Engineer: An arginine on one of the target's helices meets side chains from all three helices of my 77-residue minibinder. The target is the PaaX-like C-terminal domain-containing transcriptional repressor protein from a Solirubrobacterales bacterium.

Target sequence: MRLEDIVGNAWQLEAVGKTYHQFIARFQRLRPKTPESVFQAQTQLVHAWRKFPFLDPDLPETMLPRGWPRSSAHELFEAKHEAWYATARDYLMSLDSGAEPAGTRRLRAA

Starting binder: MKDKEELKEMIEIDKEILNEIKSEEAKETNEEYIEQLELILKALERSKNKKTKKILEKLADELFEYFNEYMEIVKRR

Here is the predicted structure of the unmutated complex.
Amino acid sequence: MRLEDIVGNAWQLEAVGKTYHQFIARFQRLRPKTPESVFQAQTQLVHAWRKFPFLDPDLPETMLPRGWPRSSAHELFEAKHEAWYATARDYLMSLDSGAEPAGTRRLRAA
Amino acid sequence: MKDKEELKEMIEIDKEILNEIKSEEAKETNEEYIEQLELILKALERSKNKKTKKILEKLADELFEYFNEYMEIVKRR
Repeated sequence: MRLEDIVGNAWQLEAVGKTYHQFIARFQRLRPKTPESVFQAQTQLVHAWRKFPFLDPDLPETMLPRGWPRSSAHELFEAKHEAWYATARDYLMSLDSGAEPAGTRRLRAA
Repeated sequence: MKDKEELKEMIEIDKEILNEIKSEEAKETNEEYIEQLELILKALERSKNKKTKKILEKLADELFEYFNEYMEIVKRR
């Protein structure tokens, strides 16, 4: 393993960690008050979260810096998703005036 | 104007990327995003209300911006 590889990997890992912290900072304080704003927040949340599998190398815990933020970011994602999902989906369904019955789609396990 | 055709293409591309995702958690997140795109497309195709159509077009524009950001990240991989 070359020194340049070690330094490069550390820099990339630091950038991923910073991105997780930015995710937390953005969504932790977000308090949408209307169905439209809840839908917008939900969409932003899912978009921001869905990119991490392509950014995060998912290294073993022993190779991660102390205080690696993935678990905290994941807990925040799940909490906000749970809080916003139903309202966001109902809003979108209301725009699709009568096209689909209420309650036909929801986030589900694979 | 362009929203329907671009949204269809975006959905097709996202479905192709979905098939390449290994993590089940990541698949679920992307499936939800694709479902949202499909609902917006369906609503755009069916809406007769001018206000609703304008809202949907605005949402689609925002999603196109997100799609471009997502593709920049995916291509790097």

Analyst: That is the target's Arg50, touched by binder Asp14, Thr29, Asn30, Tyr33 and Tyr70. The site runs from target Phe54, past His47 and Phe39, to Leu92 and Leu95. Every structure here, and every gain or loss in binding, is computed rather than measured.

Engineer: Does E28T improve complementarity at the interface?

Analyst: No, predicted binding worsens. Neither Glu28 nor threonine makes steady target contact from this spot in the binder's second helix. Nearby, binder Asn30 stops packing against target Arg50, but the contacts offer no direct explanation.

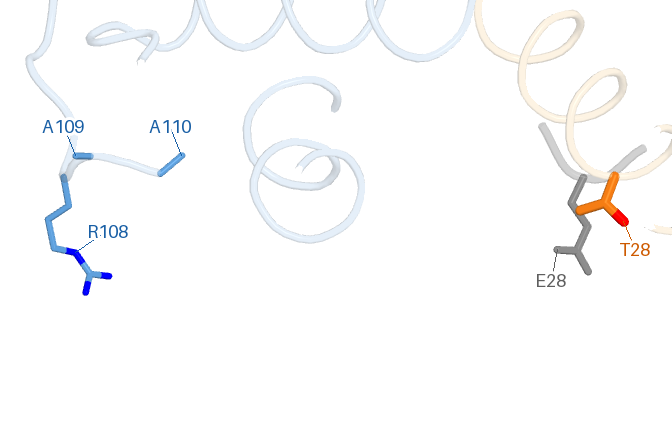
E28T near target Arg108, Ala109 and Ala110, with the old side chain gray, the new one orange and target residues blue. Here and below, any dashes link polar atoms that lie close in one sampled model; a bond that most other predictions lack is treated as absent in the text.

Engineer: Is the I21E+A26G+R46D variant a poorer binder than the running best, my starting design?

Analyst: Yes, it is predicted to be far poorer, with no reliable pose. Beforehand, the binder's loop residue Ile21 rests on target Phe54, Ala26 rests on target Pro53, and Arg46 grazes target Asp96. Charging a hydrophobic contact, putting flexible glycine in a helix and placing an acid near an acid could each hurt.

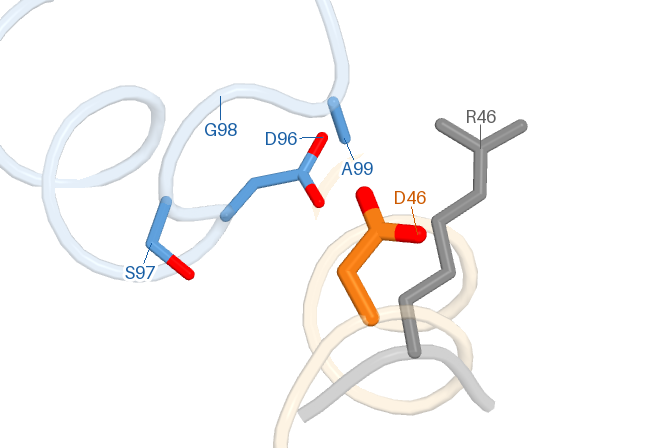
R46D laid onto the earlier pose, beside target Asp96, Ser97, Gly98 and Ala99.

Engineer: Does E24I+E25Y make the binder stickier?

Analyst: No, less sticky in the model. Binder position 24 has no steady contact either way. Glu25, in the second helix, gives up a salt bridge to target Arg70 and a hydrogen bond to His74, while tyrosine lies against target Pro53. Binder Asp14 also loses its salt bridge to Arg50. The new packing may not repay those polar losses.

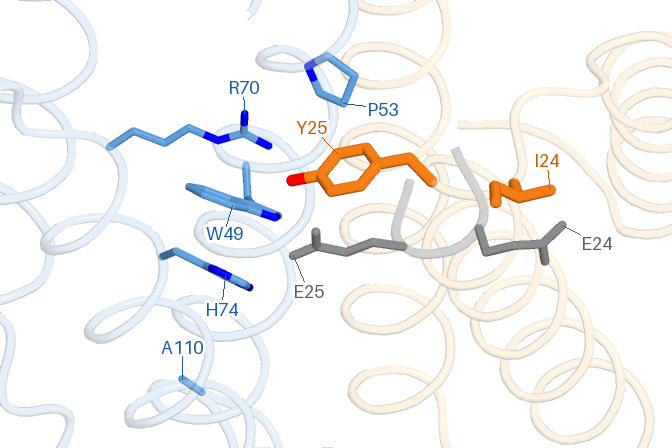
E25Y and E24I with target Trp49, Pro53, Arg70, His74 and Ala110.

Engineer: I'm deciding whether to order D14T+I21L+Y70I. Does it bind better or worse?

Analyst: Much worse, by prediction, and no pose can be trusted. The edits remove the first helix's acid that pairs with target Arg50, reshape the loop's contact with target Phe54, and take away a third-helix ring that lies against both. Their effects can't be separated.

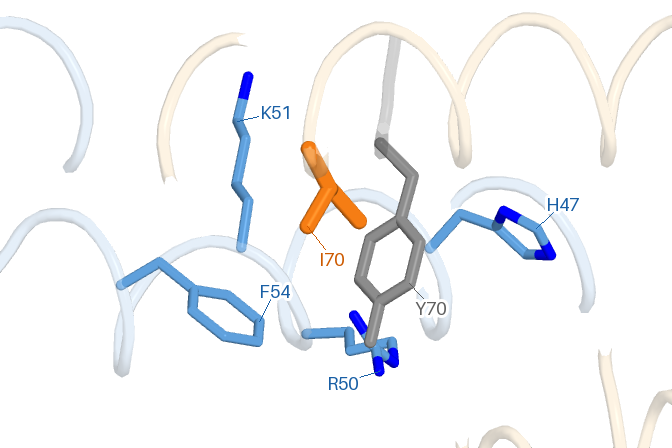
Y70I with target His47, Arg50, Lys51 and Phe54.

Engineer: With Y70E alone, is binding tightened or loosened?

Analyst: Loosened, going by the prediction. Glutamate forms a salt bridge with target Arg50 and touches Lys51, but gives up the tyrosine's contact with Phe54. The pose shifts, and binder Tyr66 leaves target Thr43 and Gln44. I infer that a ring suits this spot better than a matching charge.

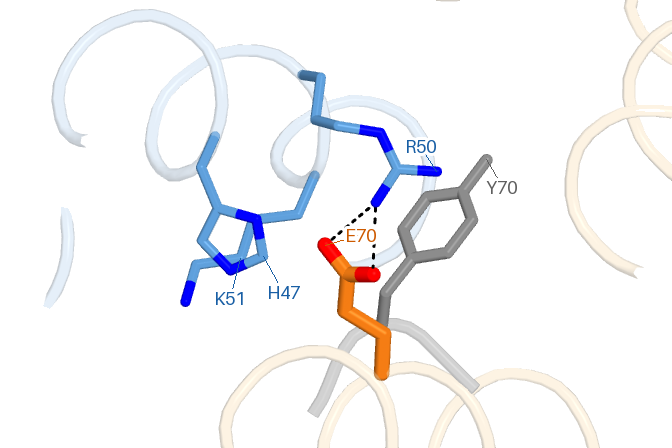
Y70E with target His47, Arg50 and Lys51, the old binder laid onto the new pose.

Engineer: Does A43K give a better fit to the target?

Analyst: Yes, predicted binding improves, and this becomes the running best. Ala43, in the binder's second helix, sits against target Asp96. Lysine instead lies along target Met93 and hydrogen-bonds to its backbone. Carbonyls near a helix's end often have room for another donor, which may explain a gain despite lost salt bridges to target Arg89 and Lys51.

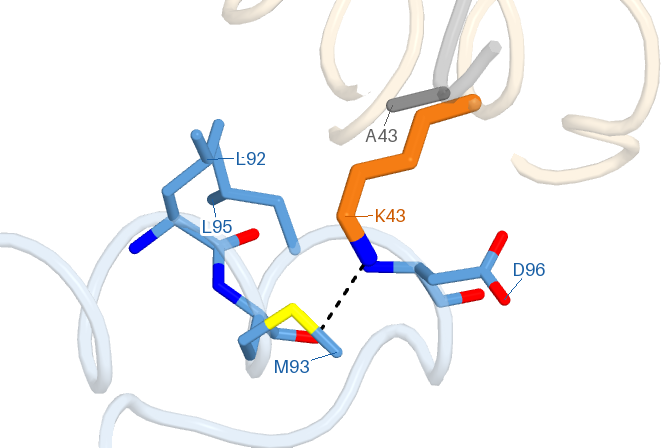
A43K with target Leu92, Met93, Leu95 and Asp96.

Engineer: Add Y70F to that. Is it a poorer binder?

Analyst: Yes, the model rates it poorer. Phenylalanine keeps the tyrosine's contacts with target Arg50 and Phe54 and adds Lys51, while binder Glu32 comes off target Tyr85. Only a hydroxyl is removed, and the contacts don't clearly account for the drop.

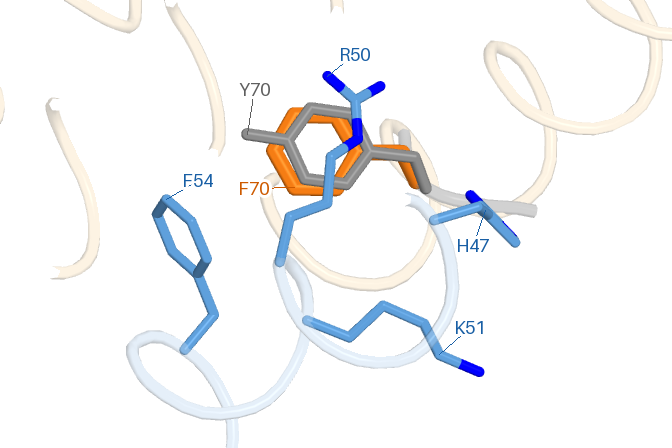
Y70F with target His47, Arg50, Lys51 and Phe54.

Engineer: Is the binder stickier with I17A+K43H+L56A?

Analyst: No, it is expected to be far less sticky. Binder Ile17 loses its slight touch on target Phe54, and third-helix Leu56 loses target Leu95. His43 bonds to the backbone of target Leu92 instead of Met93, and rests on Leu95 and Asp96. The alanines may also weaken the binder's core, so histidine can't be singled out.

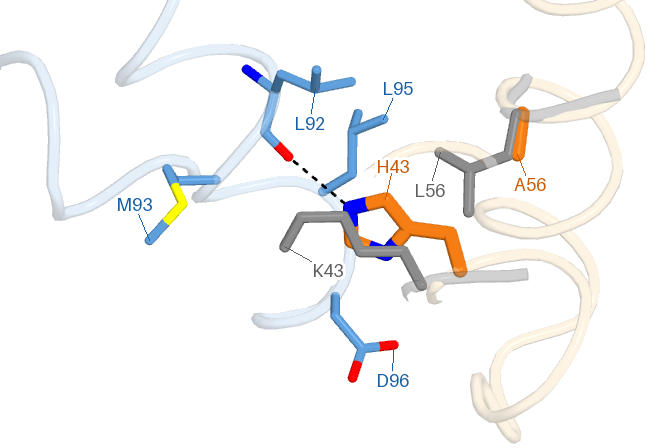
K43H and L56A with target Leu92, Met93, Leu95 and Asp96.

Engineer: If I order L59F+Y66L+Y70F, should I expect better or worse binding?

Analyst: Neither, it is predicted to be about the same, so the running best stays. All sit in the binder's third helix. Phe59 extends leucine's contact with target Phe39 to Glu36, Gln40 and Tyr91. Leu66 keeps target His47 but loses Thr43 and Gln44, and Phe70 again adds Lys51. Gains and losses may cancel.

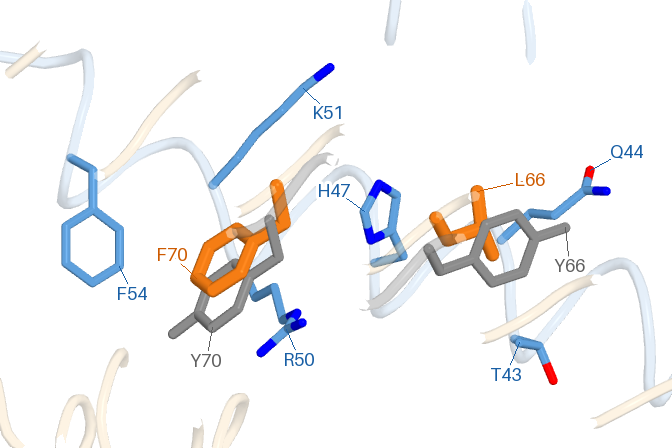
Y70F and Y66L with target Thr43, Gln44, His47, Arg50, Lys51 and Phe54.

Engineer: Does N30Q+L63F tighten or loosen binding?

Analyst: It tightens it in the model, and both edits carry forward. Binder Gln30 keeps asparagine's hydrogen bond to target Arg50, though not its packing. In the third helix, Phe63 settles on target Thr43, which leucine only brushes. Binder Thr29 also gains target Trp49, and Tyr33 hydrogen-bonds to Arg50. Filling a gap plausibly helps, but neither edit is tested alone.

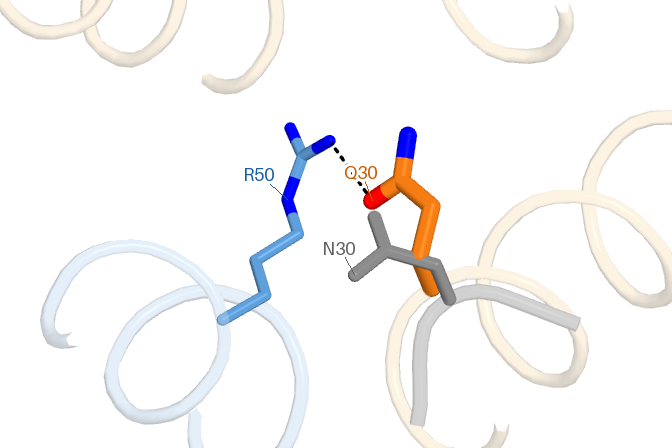
N30Q with target Arg50.

Engineer: Does Y33W+Q36T+Y70F improve complementarity?

Analyst: Yes, computed binding improves, making this the running best. In the second helix, Trp33 loses tyrosine's hydrogen bond to target Arg50 but spreads from Val46 and Arg50 onto Thr43 and His47. Thr36 replaces glutamine's glancing contacts with packing on target Phe39 and a hydrogen bond to Arg89. Phe70 touches the same residues as the tyrosine it replaces. Since Y70F alone fares worse in an earlier round, I suspect the gain comes from the other edits, though the context has changed.

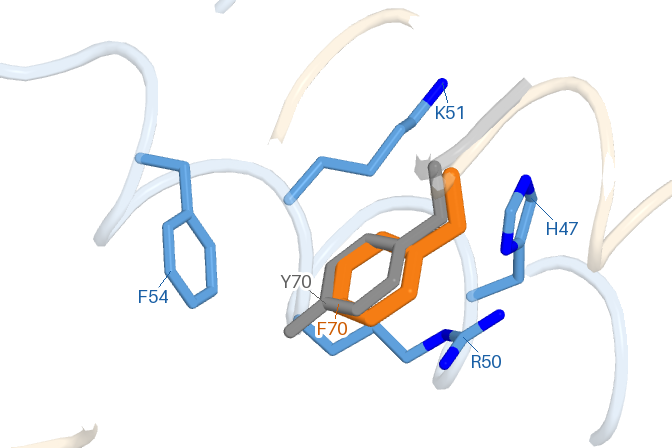
Y70F with target His47, Arg50, Lys51 and Phe54.

Engineer: Is the E35D variant poorer than that?

Analyst: No, it is predicted to be equivalent, and isn't kept. By now Glu35, in the binder's second helix, only skims target Arg89, and the shorter aspartate makes no steady contact. There seems little to lose.

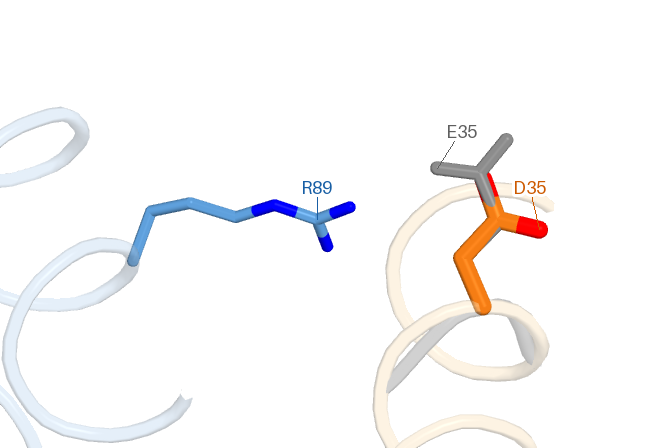
E35D with target Arg89.

Engineer: Does Q30S+L56R add stickiness?

Analyst: No, the modelled binder is less sticky. Ser30 hardly reaches target Arg50, losing glutamine's hydrogen bond, and Arg56 abandons leucine's contact with target Leu95. Binder Thr36 also comes off target Phe39. Either the shortened polar side chain or the lost hydrophobic one could be responsible.

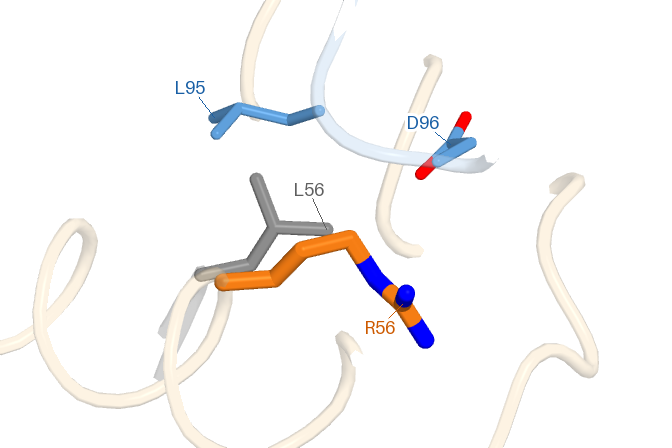
L56R with target Leu95 and Asp96.

Engineer: What about ordering I55V: better or worse?

Analyst: Neither, the prediction is about level, so Ile55 stays. Both side chains touch target Leu95 from the binder's third helix, suggesting the extra carbon is dispensable.

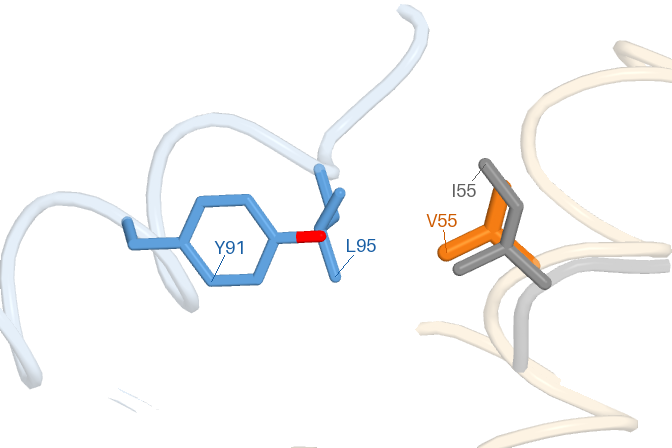
I55V with target Tyr91 and Leu95.

Engineer: With L56K+Y66T+V74Y, is binding tighter or looser?

Analyst: Much looser, according to the model. Along the binder's third helix, Lys56 still touches target Leu95 and Tyr74 still touches target Phe54. Thr66 keeps target His47 but loses Thr43, and binder Glu69 no longer packs against His47. Those losses look modest for such a drop. Charge or bulk in place of compact hydrophobic residues may contribute.

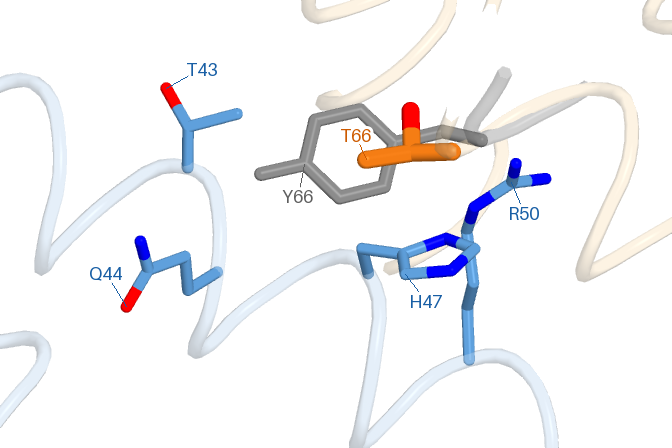
Y66T with target Thr43, Gln44, His47 and Arg50.

Engineer: Does T52N+E69D make the surfaces fit better?

Analyst: No, predicted binding is essentially unchanged, so neither is kept. Early in the binder's third helix, Asn52 still touches target Leu95, moving threonine's backbone hydrogen bond from Leu95 to Asp96. Asp69 preserves glutamate's contacts with target His47 and salt bridge to Lys51. Similar chemistry seems to do the same job.

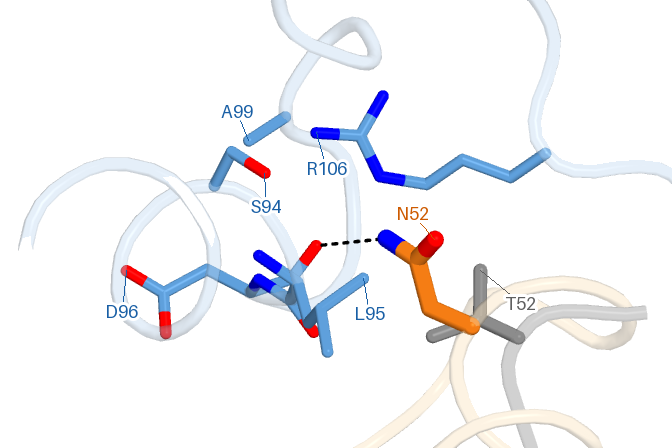
T52N with target Ser94, Leu95, Asp96, Ala99 and Arg106.

Engineer: Which design is best overall?

Analyst: The one carrying N30Q+Y33W+Q36T+A43K+L63F+Y70F. It is predicted to bind far better than the start, with a confidently modelled interface.

Final binder: MKDKEELKEMIEIDKEILNEIKSEEAKETQEEWIETLELILKKLERSKNKKTKKILEKLADEFFEYFNEFMEIVKRR

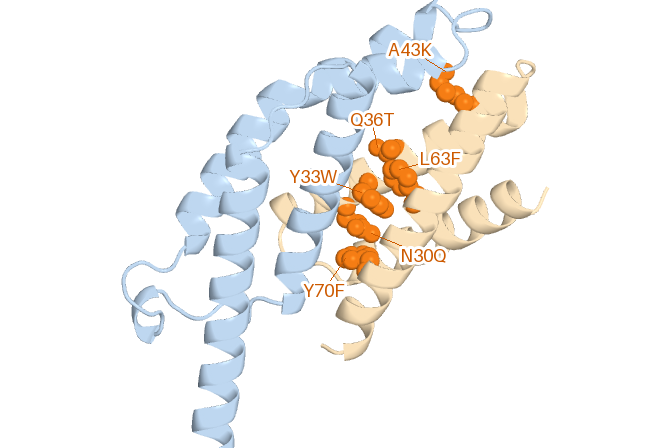
The final complex, with the target pale blue, the binder pale orange and side chains that differ from the start as orange spheres.

Engineer: So what does this target want from a binder?

Analyst: The predictions favor rings against the target helix running from Phe39 to Phe54: tryptophan at binder position 33, phenylalanine at 63, and an aromatic at 70, where the choice of ring may depend on context. Target Arg50 is best served by binder Asp14 and Gln30 alongside that packing. Hydrophobic binder residues 17, 21, 73 and 74 cover target Phe54, while 39, 40, 55 and 56 cover Leu92 and Leu95.

Among polar contacts, the predictions favor binder Lys43 reaching the target's Met93 backbone, Thr36 reaching Arg89, Glu25 by His74, Glu32 by Gln42 and His81, and an acid at 69 by His47 and Lys51. Conservative swaps at 35, 52, 55 and 69 look tolerated.

They argue against trading the ring at 70 for an acid, and against threonine at 28. Less certainly, since those edits come in groups, they disfavor replacing Ile21 or Leu56, removing the acids at 14 or 25, and shortening Gln30 to serine.